Interviewer: The target is a Mut7-C RNase domain-containing protein from Roseivirga, possibly just one domain of it: MRCSSGKIQYDSQQLAEDALIDQHIYKGFAEHQGPQNVYECRDCGYWHMTSKNAERLPRLQEMIDSGEMRKKQQASQWERRF

The starting binder is a nanobody: QVQLVESGGGLVQPGGRLRLSCAASGFDFGGFILQWYRQSPGTERELVAAILIFLGKTDYGDSVKGRFTISRDNAKTTVYLEMNSLKPEDTATYYCSAAHFDEEYWGRGTQVTVSS

Where do they meet?

Designer: The binder's CDR1 and CDR2 loops face a target helix running through Leu15, Asp22 and Tyr26. CDR3 reaches the target's Gln23, Pro35 and N-terminus, while framework residues meet its Met1, Gln9 and Asp11. Numbering is sequential along each chain, not an antibody scheme. All structures and outcomes here are computed, not measured.

Interviewer: The binder's Leu52, in CDR2, rests against target Asp18, Ala19 and Asp22. Would Leu52Ile strengthen the grip?

Designer: No, the predicted grip weakens, and no reliable pose emerges. Isoleucine branches closer to the backbone, which may fit poorly against the helix.

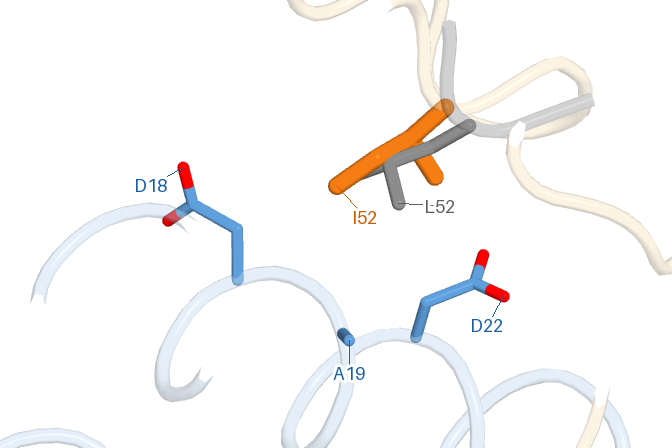
Leu52Ile beside target Asp18, Ala19 and Asp22, with the old side chain gray, the new one orange and target residues blue. The close-ups each come from a single predicted structure, whose polar contacts are dashed; some don't hold up in repeat predictions, and the text doesn't count them.

Interviewer: Gly31, in CDR1, grazes target Tyr26. How does Gly31Lys change affinity?

Designer: It probably lowers it, and the model cannot place the binder with confidence. There may be no room for a side chain, or the loop may need glycine's flexibility.

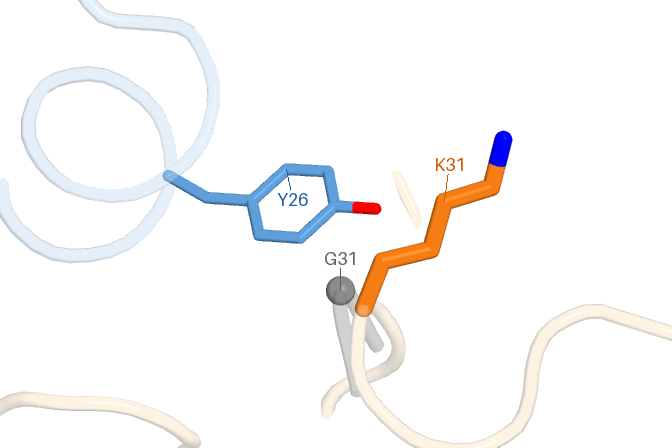
Gly31Lys with target Tyr26.

Interviewer: Leu55, in CDR2, lies against target Asp22 and Ile25, its backbone hydrogen-bonding to Asp22. Does Leu55Pro improve on the running best?

Designer: No, predicted binding declines, and the pose becomes uncertain. Proline's ring restricts the backbone and could distort the loop.

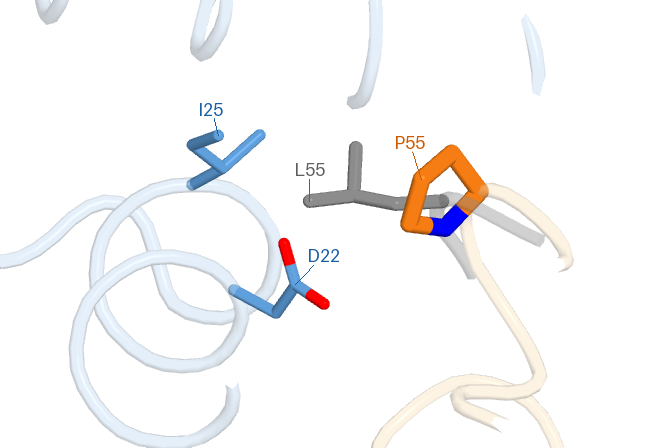
Leu55Pro with target Asp22 and Ile25.

Interviewer: Gln35, in CDR1, makes only slight contact with target Leu15. Assume Gln35Asp is introduced. Is binding predicted to drop?

Designer: Yes, it is predicted to drop, with no dependable pose. So faint a contact explains little, though a charge beside a hydrophobic leucine could be costly.

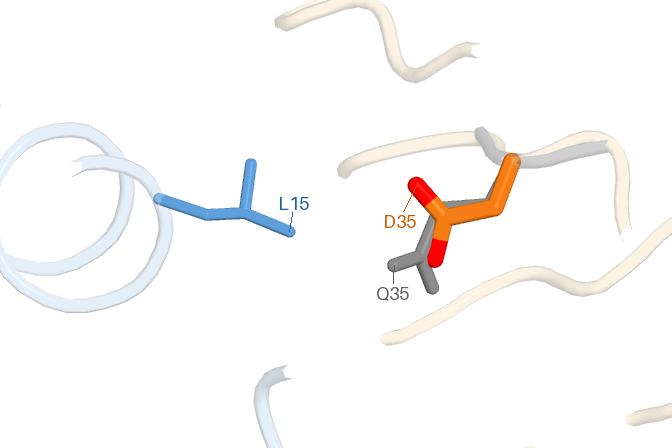
Gln35Asp, laid onto the earlier design's pose, with target Leu15.

Interviewer: Phe101, in CDR3, sits against target Pro35 and Met49. If Phe101Ile is the only difference, does binding remain the same?

Designer: Yes, the prediction is about the same. Isoleucine keeps target Pro35 and trades Met49 for Gln23 and Phe29, while the binder's Ala99 loses target Ile8. The changes seem to cancel.

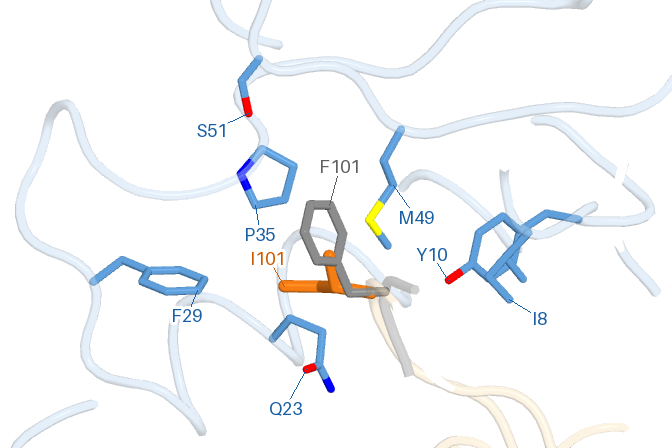
Phe101Ile with target residues including Gln23, Phe29, Pro35 and Met49.

Interviewer: Asp28, in CDR1, touches and hydrogen-bonds to target Tyr26. True or false: with Asp28Met, the binder no longer binds as well as the running best.

Designer: True, it is predicted to bind less well, and its placement is unclear. Methionine is a poor substitute for a carboxylate as a hydrogen-bond partner, which may be the cause.

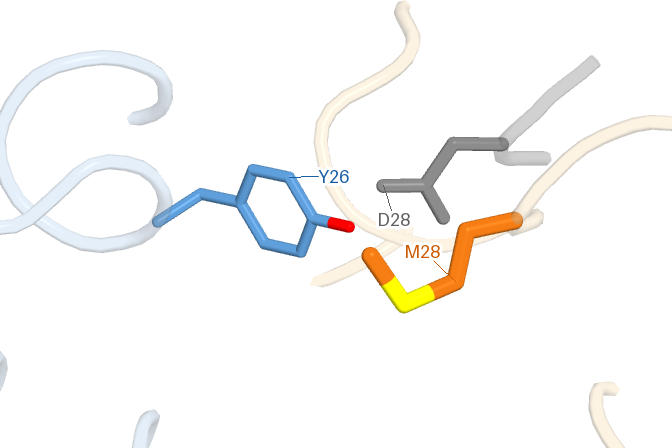
Asp28Met with target Tyr26.

Interviewer: Back to Leu55, beside target Asp22 and Ile25. Would Leu55Phe strengthen the grip?

Designer: No, modelled binding stays roughly where it was. Phenylalanine touches both residues but loses the backbone hydrogen bond to Asp22, suggesting that bond is dispensable.

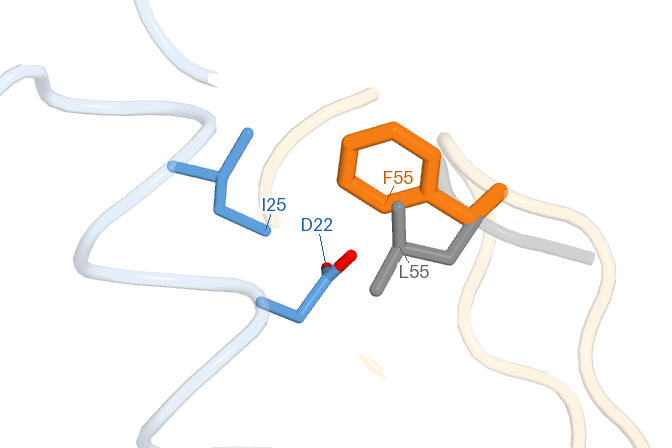
Leu55Phe with target Asp22 and Ile25.

Interviewer: How does Phe101Trp change affinity, given phenylalanine's contacts with target Pro35 and Met49?

Designer: It probably leaves it unchanged. Tryptophan keeps both contacts, while the binder's Arg45 loses its hydrogen bond to target Gln9. The larger ring apparently fits without adding anything useful.

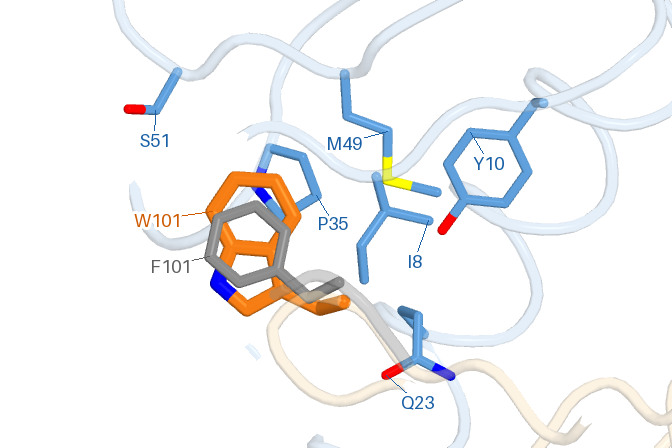
Phe101Trp with target residues including Pro35 and Met49.

Interviewer: Leu55Glu puts an acid where leucine meets target Asp22 and Ile25. Is binding better than in the running best?

Designer: No, it is predicted to be on a par. Glutamate gives up leucine's contacts and sits near the like-charged Asp22, but forms a salt bridge with target Lys72, which may compensate.

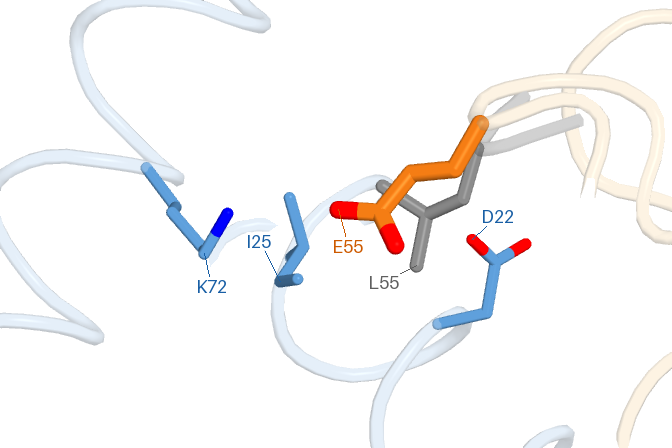
Leu55Glu with target Asp22, Ile25 and Lys72.

Interviewer: Assume Asp28Trp replaces the aspartate that hydrogen-bonds to target Tyr26. Is binding predicted to drop?

Designer: Yes, it is, and the model finds no convincing arrangement. Together with methionine, this suggests a small polar partner suits Tyr26 better than hydrophobic bulk.

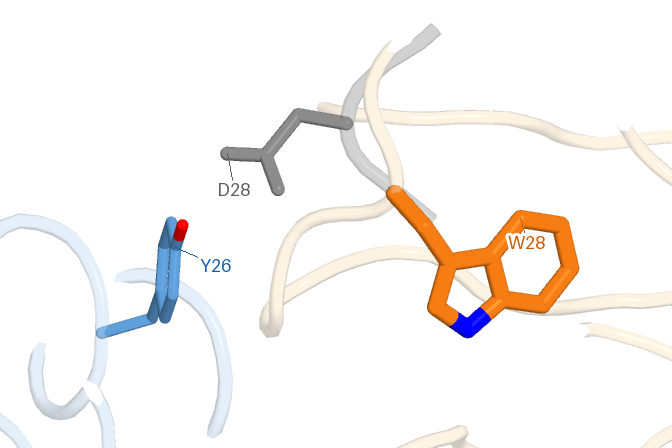
Asp28Trp with target Tyr26.

Interviewer: If Leu55Lys is the only difference, again at the leucine against target Asp22 and Ile25, does binding remain the same?

Designer: Yes, it is expected to stay about the same. Lysine swaps those contacts for a salt bridge with target Glu79, and the binder's Glu104 gains one with target Arg2. Position 55 accepts either charge, so proline's problem is more likely its backbone.

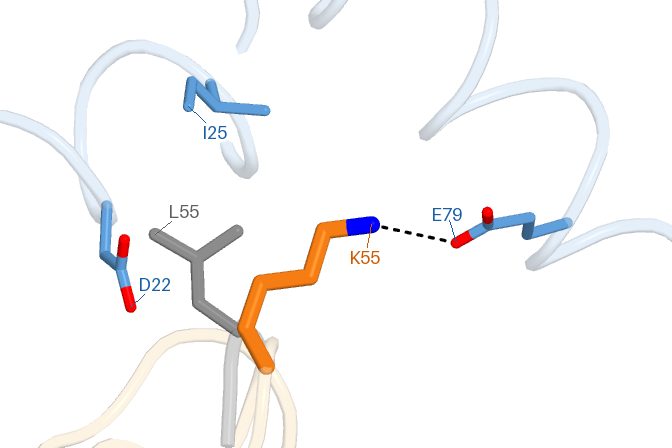
Leu55Lys with target Asp22, Ile25 and Glu79.

Interviewer: True or false: with Phe101Leu, replacing the ring against target Pro35 and Met49, binding falls below the running best.

Designer: False, it is predicted to bind about as well. Leucine touches target Gln23 and Pro35, while the binder's Leu52 loses target Ala19. All these hydrophobic side chains at 101 reach Pro35, and their exact shape seems secondary.

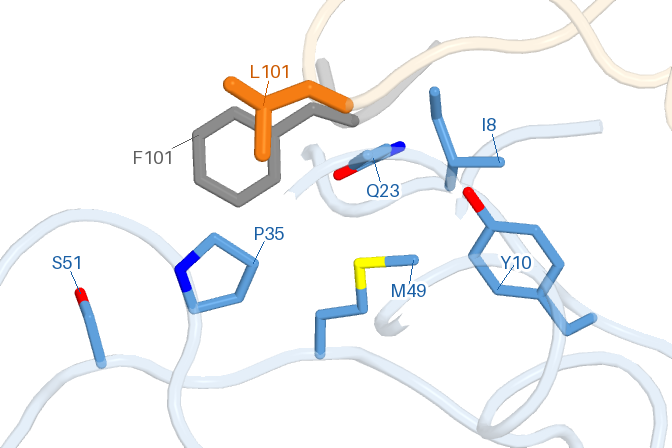
Phe101Leu with target residues including Gln23, Pro35 and Met49.

Interviewer: Ile33, in CDR1, only brushes target Tyr10. Would Ile33Leu strengthen the grip?

Designer: Yes, it strengthens predicted binding, and this design becomes the running best. Leucine settles against target Tyr10 and Leu15, and the backbone of the binder's Phe101 gains a hydrogen bond to target Gln23. Branching farther from the backbone probably lets leucine fill this hydrophobic patch.

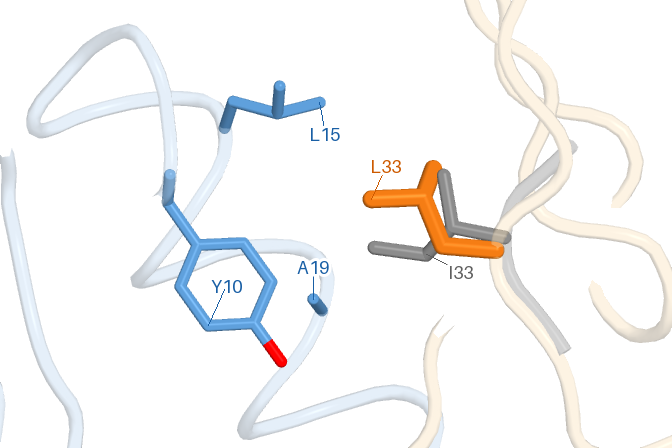
Ile33Leu with target Tyr10, Leu15 and Ala19.

Interviewer: Glu104, in CDR3, lies against target Met1 and Ile8 and hydrogen-bonds to the Met1 backbone. With Leu33 in place, how does Glu104Lys change affinity?

Designer: It probably lowers it sharply, leaving no trustworthy pose. The target's N-terminus and Arg2 can both carry positive charge, so reversing the charge may turn attraction into repulsion.

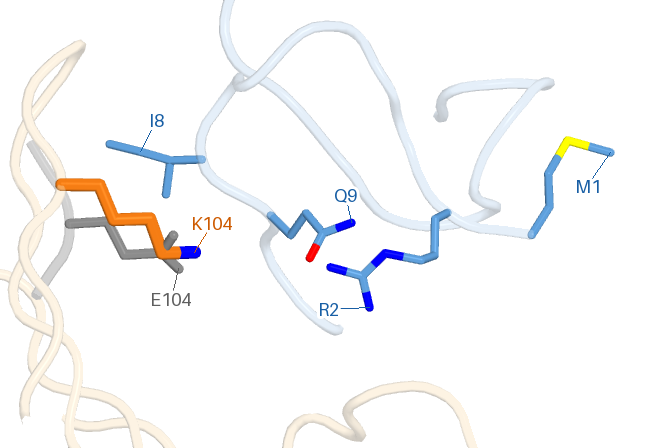
Glu104Lys with target Met1, Arg2, Ile8 and Gln9.

Interviewer: Gly31 now lightly touches target Asp22, Gln23 and Tyr26. Does Gly31Ile improve on the running best?

Designer: No, predicted binding declines steeply, and the pose is unresolved. Both charged and hydrophobic replacements lose ground, pointing to tight space or a backbone shape that needs glycine.

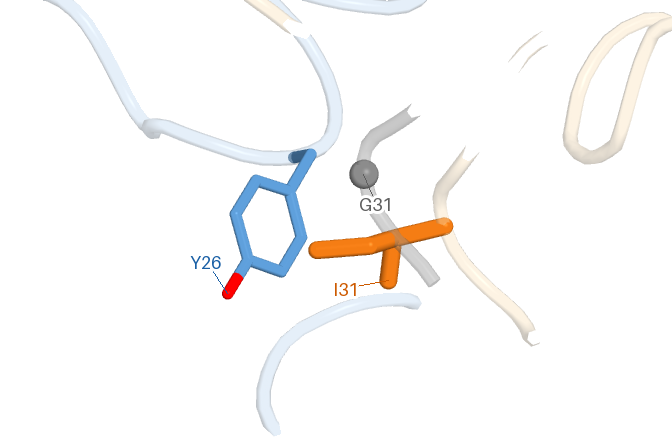
Gly31Ile with target Tyr26.

Interviewer: Phe54, in CDR2, nestles against target Ile25, Tyr26 and Ser76. Assume Phe54Tyr is introduced. Is binding predicted to drop?

Designer: No, it is predicted to rise, and the edit joins Leu33 in the running best. The ring keeps its contacts, and the added hydroxyl hydrogen-bonds to target Glu79, the likely source of the gain.

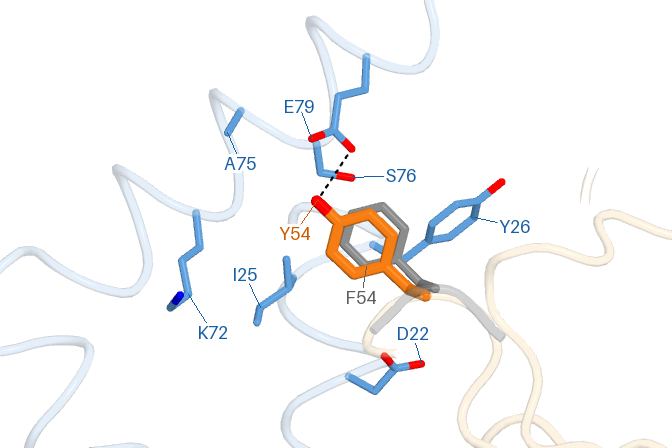
Phe54Tyr with target residues including Ile25, Tyr26, Ser76 and Glu79.

Interviewer: His100, in CDR3, rests on target Gln23 and Lys27. If His100Asp is the only difference from the running best, does binding remain the same?

Designer: No, predicted binding increases greatly, so the edit is kept. Aspartate stays against target Lys27 and forms a salt bridge with it. The binder's Gly31 gains a backbone hydrogen bond to target Gln23, and its Phe101 now leans on Gln23 and Lys27 while leaving Met49. The binder's Leu55 loses its backbone bond to target Asp22. The charge pairing probably drives the gain, perhaps helped by the shifted contacts.

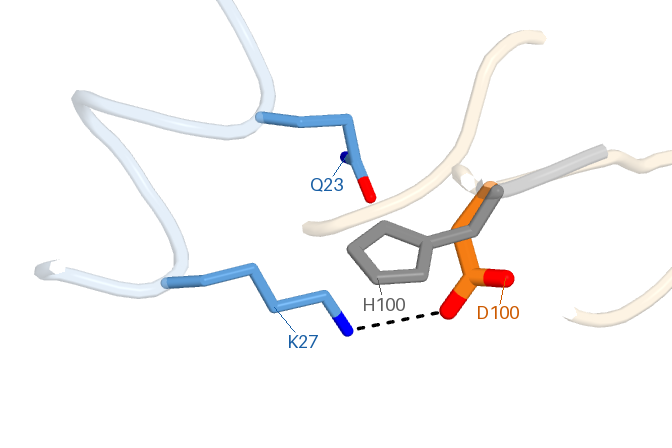
His100Asp with target Gln23 and Lys27.

Interviewer: Which design is best overall?

Designer: The one with Ile33Leu, Phe54Tyr and His100Asp. It has a confidently modelled interface and is predicted to bind far better than the start: QVQLVESGGGLVQPGGRLRLSCAASGFDFGGFLLQWYRQSPGTERELVAAILIYLGKTDYGDSVKGRFTISRDNAKTTVYLEMNSLKPEDTATYYCSAADFDEEYWGRGTQVTVSS

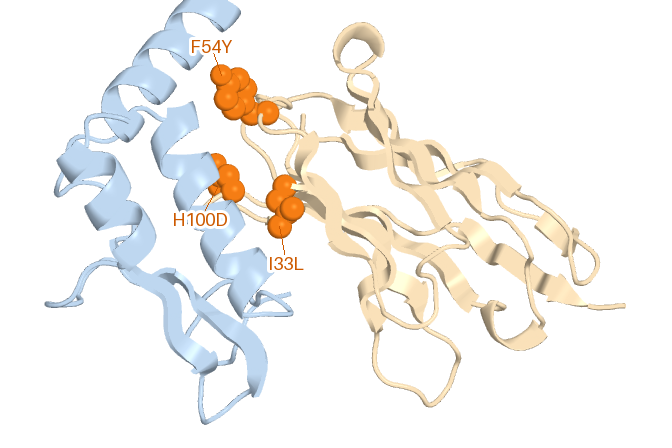
The final complex, with the target pale blue, the binder pale orange and side chains that differ from the start as orange spheres.

Interviewer: What does this target want from a binder?

Designer: The predictions favor acids at binder positions 100, facing target Lys27, and 104, at the target's N-terminus, with aspartate at 28 for target Tyr26. They favor leucine over isoleucine both at 33, against target Tyr10 and Leu15, and at 52, along the helix. Tyrosine at 54 combines ring contacts with a hydrogen bond to target Glu79, and 31 is best left as glycine.

Position 101 accepts various hydrophobic side chains, and 55 accepts hydrophobic or charged ones. The binder's Tyr37, Arg45 and Lys57 also make polar contacts, with target Asp11, Gln9 and Asp18 respectively, but no edit tests them. The predictions argue against proline at 55, aspartate at 35, large hydrophobic residues at 28 and, most strongly, bulk at 31 or lysine at 104.